# A Nanobody Interface with YtxJ

The target was the bacillithiol system redox-active protein YtxJ from Membranihabitans.

Target sequence: MKNIKELQSTEDLDLLIERSKEKPQIIFKHSTSCSISAFVKNRVYKQLKSDSQDLDFNYLDLIQYRNISNLIADRFQVIHESPQIIVVSKGQSIYNASHLDISMDALPVVLEKIS

Starting nanobody, numbered sequentially along its chain: QVQLVESGGGLVQAGGSLKVSCAASGRTSSINVMAWFRQAPGKEREFVSGINRDGRTRYADSVKGRFTISRDNTKNTVSLQMDSLKPEDTAVYYCAAVGPNYGPSDDPKLYDYWGQGTQVTVSS

Predicted structure:
């Protein structure tokens, strides 16, 4: 079973940044009021459940936690999109994809580059 | 496939200026980021500056304020204007590039394409 953390505070984001110094962190931003975001989330979660890779996956409800979503965009200098996936390594965003461009198949390639 | 060719290296006195350029050819439409790295003898290759297709830039702290990266998407070239040069800037300067969804990164492992490098020597 994959470990999915939820980002609900600025402290959660600070801890994510610290963890990214040792292991890449994946942020998935989801809008609970958007059907495209819901479709993408269901696909991502199905792939996470079946994927044998050990991924550090962090979920953000961007409607409930807009302040955290804004802080992510500012801290990592990534334009906010919904839905959006961001890969953070050593405190910096190295990859992002949005909307229907989001693919879990891309993550192994990104992670391989930095291993 | 993408090929990167650097030019413009040379010998310059400390305090002087030099411009290095990199031309990309091949499937250049797939490139989002172009960047400069440098490697001095006995040291690891280090990030200098990067720029994406939209003009977003990043600089290493050691060159910020002295170096300026610029990009011409129609000519598929990136340039690095190096001002106020110091002997510590002496290195082989490498052009690097990577495709979509990546930002300007200081990690050389993220870059798929590399040039052969151009020597910059700063005399005291």
């Amino acid at each position: 079973m994959k470990n999915i953390k939820e980002l609900q505070s600025t402290e959660d984001l600070d801890l994510l940044i610290e963890r990214s110094k040792e292991k890449p962190q994946i942020i998935f931003k989801h809008s609970t009021s958007c059907s495209i975001s819901a479709f993408v989330k269901n696909r991502v979660y199905k792939q996470l459940k079946s994927d044998s890779q050990d991924l550090d996956f962090n979920y953000l409800d961007l409607i409930q936690y807009r302040n955290i979503s804004n802080l992510i965009a500012d801290r990592f200098q990534v334009i906010h999109e919904s839905p959006q996936i961001i890969v953070v390594s050593k405190g910096q965003s190295i990859y992002n994809a949005s909307h229907l461009d989001i693919s879990m198949d891309a993550l192994p390639v990104v992670l391989e580059k930095i291993s | 496939q993408v090929q990167l060719v650097e030019s413009g290296g040379g010998l310059v006195q400390a305090g002087g200026s030099l411009k290095v350029s990199c031309a990309a050819s091949g499937r250049t439409s797939s490139i989002n980021v172009m960047a400069w790295f440098r490697q001095a003898p006995g040291k690891e290759r280090e990030f200098v500056s990067g720029i994406n297709r939209d003009g977003r830039t990043r600089y290493a702290d050691s060159v910020k304020g002295r170096f300026t990266i610029s990009r011409d998407n129609t000519k598929n070239t990136v340039s690095l204007q190096m001002d106020s040069l110091k002997p510590e800037d002496t290195a082989v300067y490498y052009c690097a590039a990577v495709g979509p969804n990546y930002g300007p990164s200081d990690d050389p492992k993220l870059y798929d394409y590399w040039g052969q490098g151009t020597q910059v020597t700063v005399s005291s």

Every structure and every effect described here came from computational prediction rather than measurement.

## CDR3 along the target strand

The first candidate made two replacements in CDR3 of the starting binder, N101M and D107L, and was predicted to be strongly affinity-reducing. Binder N101 had rested against target Y95 and N96 and hydrogen-bonded to target N96 and D101, while binder D107 had only grazed target I114. The candidate could not be placed reliably on the target, and neither replacement could be blamed alone. The starting design remained the parent.

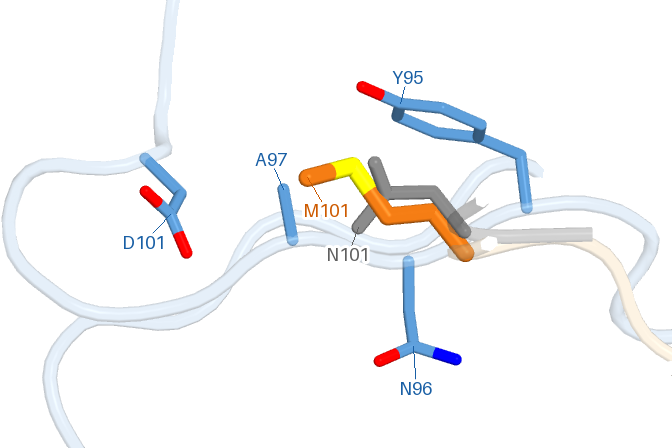
N101M beside target Y95, N96, A97 and D101, with the old side chain in gray, the new one in orange and target residues in blue. The close-ups each come from a single predicted structure, whose polar contacts are dashed; the text follows the consensus of the predictions, so the two can differ.

The Y102R variant lost much of its predicted affinity. Binder Y102 had lain against target Y95, V110 and K113, and with arginine there no dependable binding arrangement emerged. An aromatic ring plausibly suited this largely nonpolar patch better than a flexible, positively charged side chain next to a lysine.

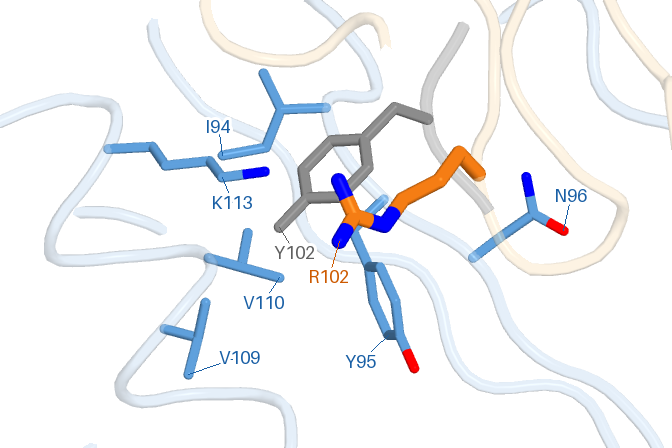
Y102R among target residues including Y95, V110 and K113.

Together, R56I, Y102W and P104I seemed not to matter for predicted binding, and the parent was retained. In CDR2, binder I56 still touched target Q77 but lacked the arginine's hydrogen bonds to it. Binder W102 kept the tyrosine's partners and added target I94, and binder I104 brushed target Q92 and S93, where proline had made no lasting contact. Binder L110 stopped leaning on target K113, so gains and losses may have cancelled.

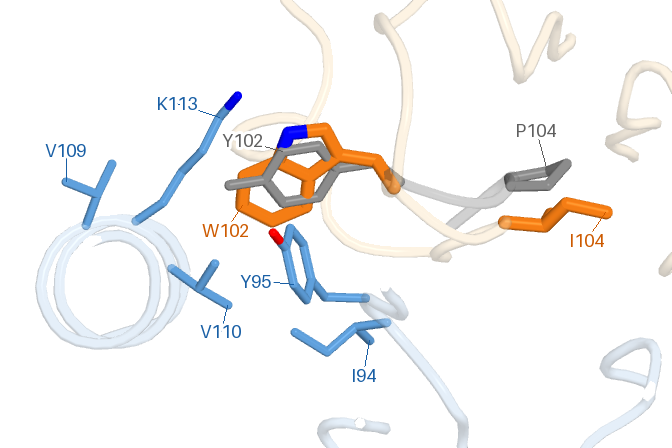
Y102W and P104I with target I94, Y95, V109, V110 and K113.

The G103N variant's computed affinity was far higher than the parent's. Glycine had scarcely reached target I94. Asparagine settled against it, paired with it backbone to backbone, and hydrogen-bonded to target N96 and to both the side chain and backbone of target S93. A short amide that both donates and accepts hydrogen bonds apparently suited this strand, outweighing the loss of a bond from binder N101 to the target N96 backbone. This candidate became the parent.

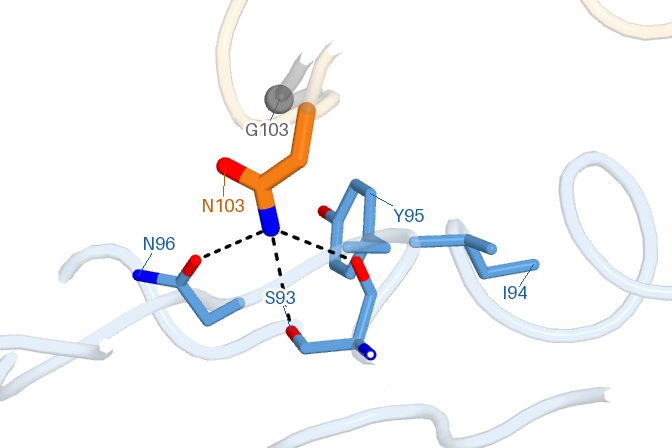
G103N alongside target S93, I94, Y95 and N96.

With Y102D in place, the binder was predicted to fall far short of its new parent. The ring that had covered target Y95, V110 and K113 was gone, and no trustworthy complex was obtained. Since both charges had now fared badly here, the loss of aromatic surface was a likelier common cause than repulsion from the target lysine.

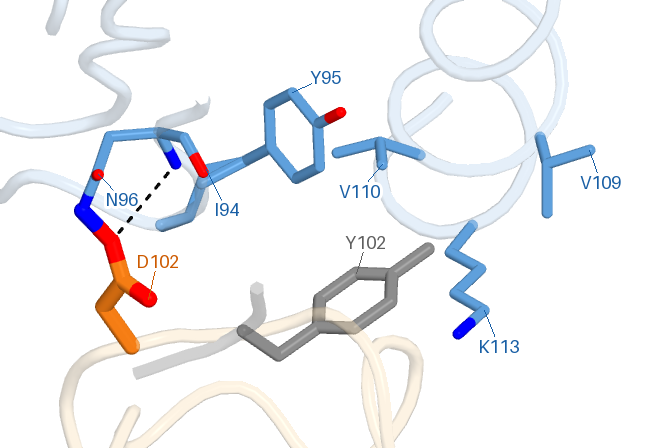
Y102D near target residues including Y95, V110 and K113.

The pair P100E and Y102W was computed to reduce affinity sharply. Binder P100 had lightly touched target Y95, whereas glutamate found no stable partner. Binder W102 preserved the tyrosine's contacts, and binder N101 regained its bond to the target N96 backbone, so contacts explained little. Proline may have held the loop in shape, although its replacement was not tested alone.

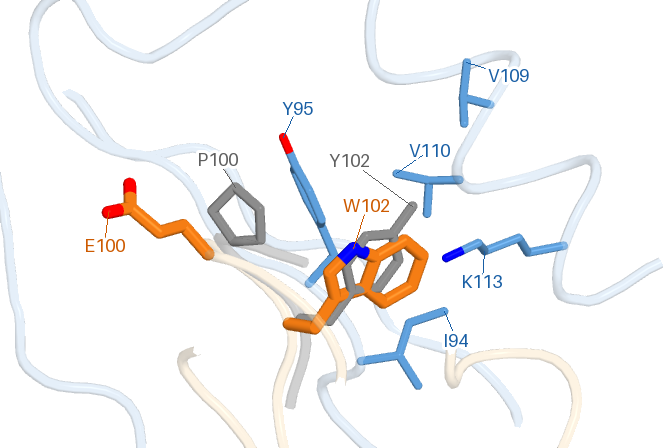
P100E and Y102W with target I94, Y95, V109, V110 and K113.

The N101L variant roughly kept its predicted affinity and was not carried forward. Leucine gave up the hydrogen bond to target D101 but retained the contact with target Y95 and the backbone pairing with target N96. The side-chain hydrogen bond therefore looked dispensable when those other interactions survived.

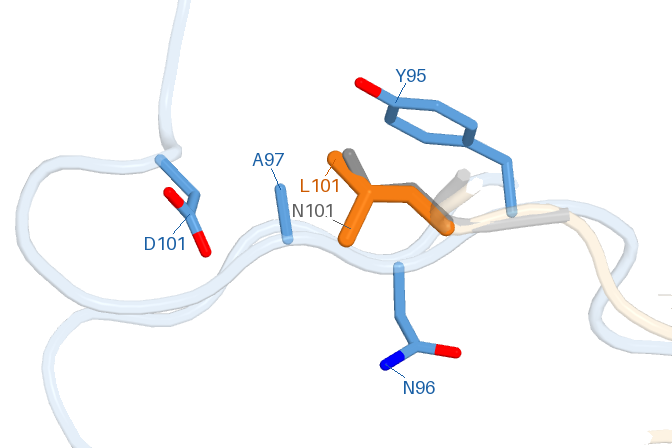
N101L next to target Y95, N96, A97 and D101.

The combination of N101H, P104V and K109R seemed to help modelled binding, and all three entered the parent. Binder H101 kept the backbone pairing with target N96, added a further bond to that backbone, and lay against target Y95, A97 and D101, though without the hydrogen bond to the last. Binder V104, like the proline, made no persistent contact.

Binder K109 had bonded to the backbone of target S115. Arginine did so too, and also contacted target I114 and bonded to its backbone, despite approaching the like charge of target K90. Either the histidine's ring or the arginine's additional donors could have supplied the gain.

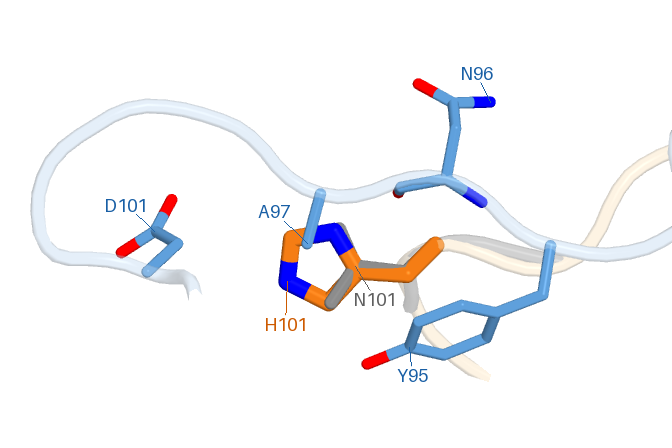
N101H with target Y95, N96, A97 and D101.

## CDR2 and the middle of CDR3

The candidate carrying N52S and R56M had a higher predicted affinity than the parent and took its place. Binder position 52 had no consistent target contact before or after. At binder position 56, a hydrogen bond to the backbone of target Q77 gave way to methionine resting against that residue. Binder N103 also traded a bond to the backbone of target S93 for one to that of target Y95. Closer packing or a subtle loop adjustment may have helped, but the replacements were not separated.

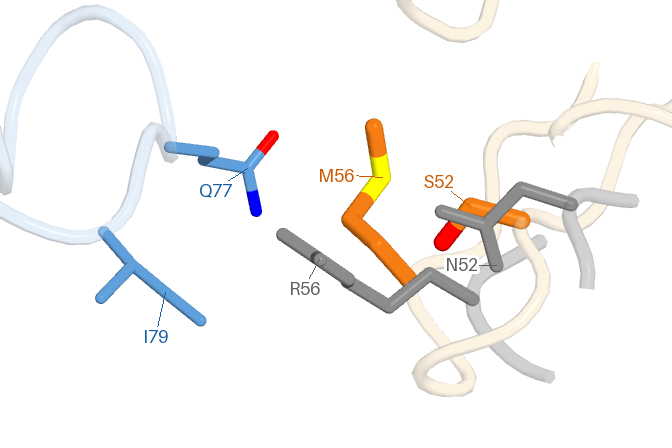
R56M and N52S with target Q77 and I79.

With Y102D and D107Y, the binder was expected to underperform the parent by a wide margin. Binder Y107 went well beyond the aspartate's glancing contact, hydrogen-bonding to target S89 and K90 and lying against target K90 and I114. Binder D102, however, only skimmed target I94 and Y95, binder H101 lost a bond to the target N96 backbone, and binder R109 rearranged its contacts. The added interactions apparently could not compensate for removing the ring at position 102.

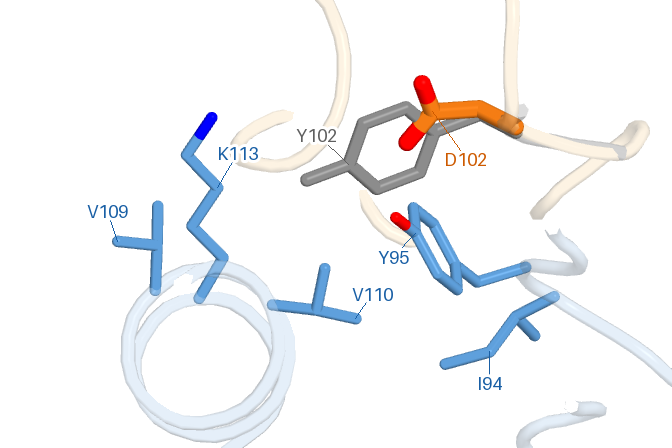
Y102D with target I94, Y95, V109, V110 and K113.

R58T with D107L was predicted to be affinity-reducing. Binder R58 had hydrogen-bonded to target Q92, which the shorter threonine did not reach. Binder L107 made fuller contact with target I114 than aspartate had, while binder N103 and R109 each switched a backbone partner. Losing the CDR2 hydrogen bond was a plausible cost, though the leucine could also have contributed.

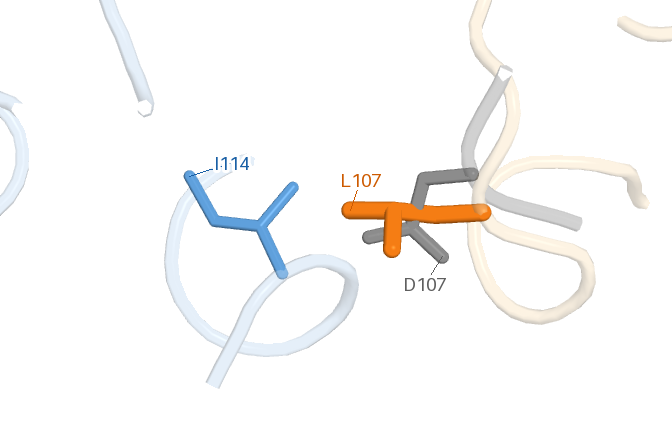
D107L beside target I114.

The N103E variant lost predicted affinity. Glutamate reproduced much of the asparagine's network, including hydrogen bonds to target S93 and N96 and backbone pairing with target I94. It touched target Y95 without bonding to its backbone, however, and binder R58 lost its bond to target Q92. A longer, charged side chain unable to donate hydrogen bonds probably fitted the strand less well than the neutral amide.

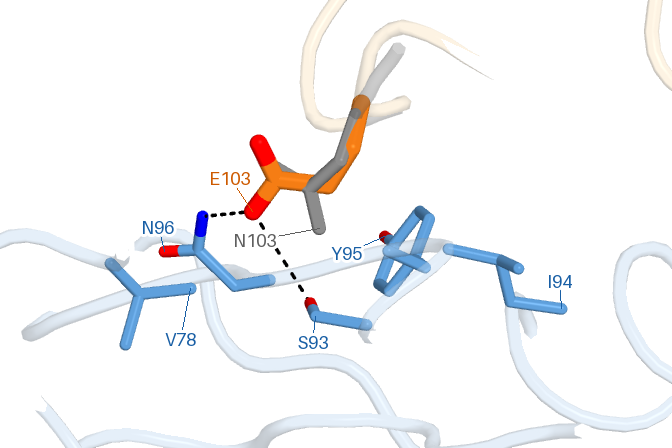
N103E among target V78, S93, I94, Y95 and N96.

## The target's C-terminal end and the CDR2 flank

V98I and R109Q together seemed to hurt computed binding severely. Either residue at binder position 98 made only marginal contact with target K113. Binder R109 had lain against target I114 and bonded to the backbones of target I114 and S115, whereas glutamine merely brushed target K113. This pointed to a lost hold on the end of the target chain, though an effect of V98I on the loop was not excluded.

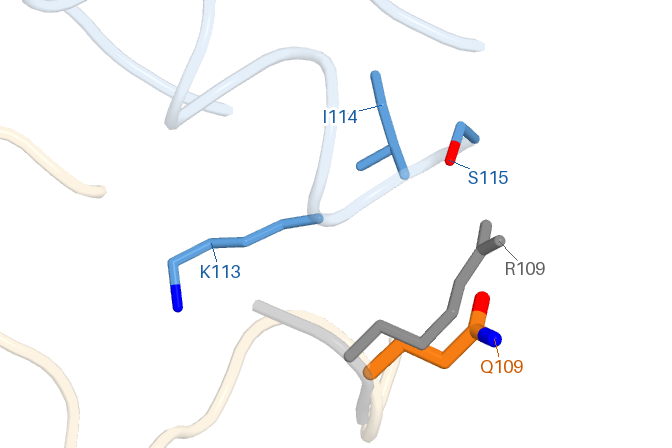
R109Q near target K113, I114 and S115.

For the candidate combining Y102L, S105A and L110W, modelled affinity was far lower than the parent's. Binder L102 still met target V110 and K113 but no longer target Y95, and binder A105 lost the serine's faint contact with target I94. Binder W110 kept the leucine's contacts with target I94, K113 and I114, while binder N103 and R109 each lost a bond to the target backbone. Hydrophobicity alone may have been insufficient at position 102, or the bulky tryptophan may have displaced its neighbours.

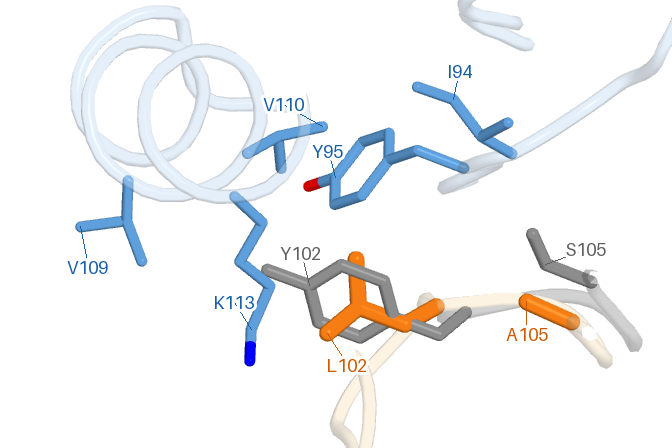
Y102L and S105A with target I94, Y95, V109, V110 and K113.

Carrying D107L, R109Q and L110D, the binder was predicted to bind far more weakly than the parent. Its position on the target became uncertain, so only the old contacts offered clues. Binder D107 had been peripheral, but binder R109 had held the target's chain end, and binder L110 had nestled among target I94, K113 and I114. A carboxylate between two isoleucines would probably be costly, as would losing the arginine's hydrogen bonds.

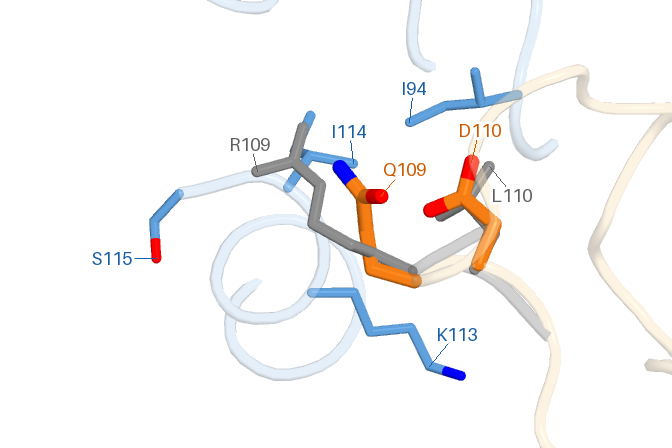
R109Q and L110D, laid onto the parent's pose, with target I94, K113, I114 and S115.

The single replacement D112K was computed to reduce affinity. Binder D112 had formed a salt bridge with target K113. Lysine found no lasting partner, and the backbone hydrogen bond between binder L110 and target K113 also disappeared. The simplest reading was that an acidic side chain both attracted the target lysine and helped to position it.

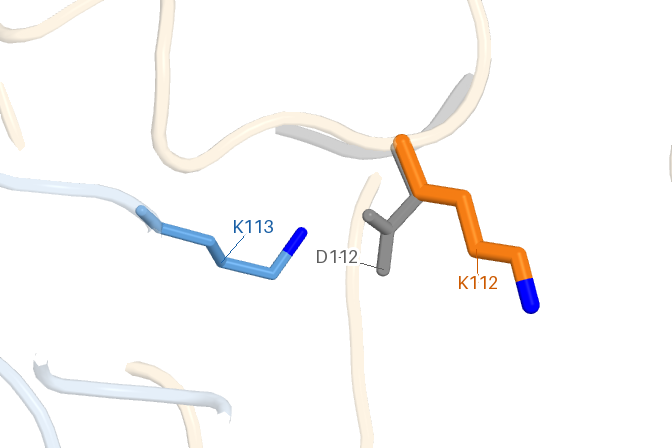
D112K beside target K113.

The variant with D54S and R58N lost predicted affinity. Binder D54 had just reached target I79 and binder R58 had bonded to target Q92, but neither new residue engaged the target steadily. Both candidates that shortened binder position 58 had thus fared worse, suggesting that the arginine's reach mattered, although it was never replaced alone.

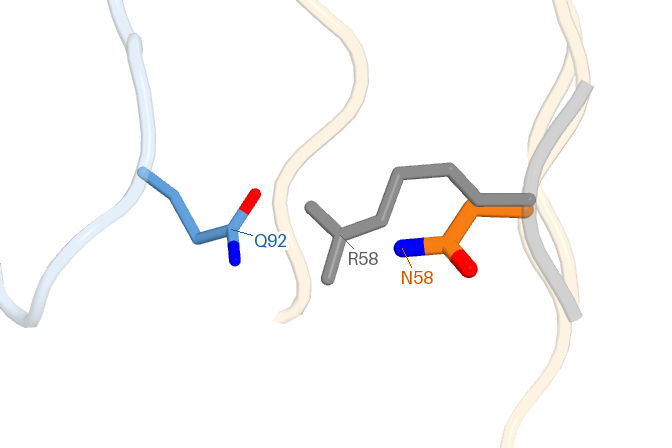
R58N near target Q92.

D54M, R109I and L110Q together seemed to hurt predicted binding greatly. No well-defined complex emerged. Binder D54 had offered little contact to lose, but isoleucine at binder position 109 could not donate the arginine's hydrogen bonds, and glutamine at 110 put a polar group where leucine had met target I94 and I114. These were reasonable causes, though their shares remained unknown.

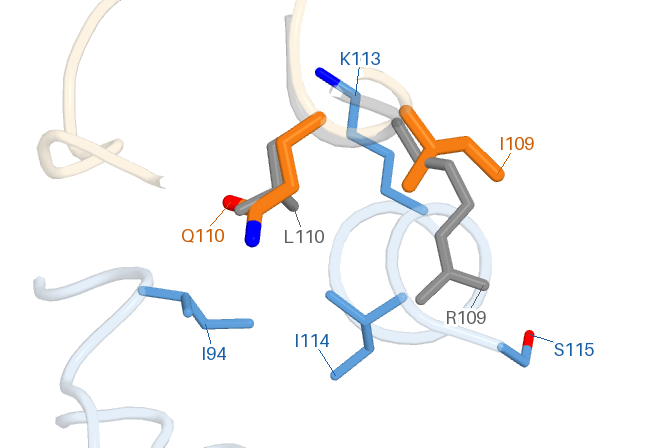
L110Q and R109I with target I94, K113, I114 and S115.

## The interface as a whole

The best design carried N52S, R56M, N101H, G103N, P104V and K109R. Its interface was modelled with confidence, and it was predicted to bind far better than the starting nanobody.

Final sequence: QVQLVESGGGLVQAGGSLKVSCAASGRTSSINVMAWFRQAPGKEREFVSGISRDGMTRYADSVKGRFTISRDNTKNTVSLQMDSLKPEDTAVYYCAAVGPHYNVSDDPRLYDYWGQGTQVTVSS

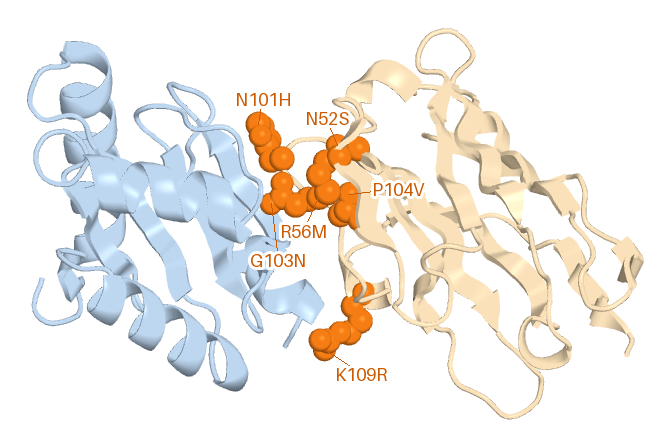
The whole final complex, with the target in pale blue, the binder in pale orange and side chains that differ from the start as orange spheres.

The predictions favored a CDR3 that engaged both the target strand from S93 to A97 and the target's C-terminal helix. The clearest preferences were asparagine at binder position 103, hydrogen-bonding along the strand, and an aromatic ring at 102, covering target Y95, V110 and K113. Tyrosine served there, while the evidence for tryptophan was mixed. Binder position 101 was more permissive: asparagine, leucine and histidine all preserved backbone pairing with target N96.

At the helix, the predictions favored aspartate at binder position 112, opposite target K113. Evidence from combined replacements also supported leucine at binder position 110, between target I94 and I114, and arginine at binder position 109, reaching the target's terminal backbone. In CDR2, similarly indirect evidence favored binder R58 for target Q92, and binder M56, accompanied by S52, for target Q77.

The predictions disfavored either charge at binder position 102, glycine or glutamate at 103, and charge reversal at 112. Candidates that replaced binder P100, D107 or L110, or shortened R58 or R109, also fared worse, though always alongside other changes. Extra contacts at the edge of the site did not make up for losing the aromatic ring at its centre.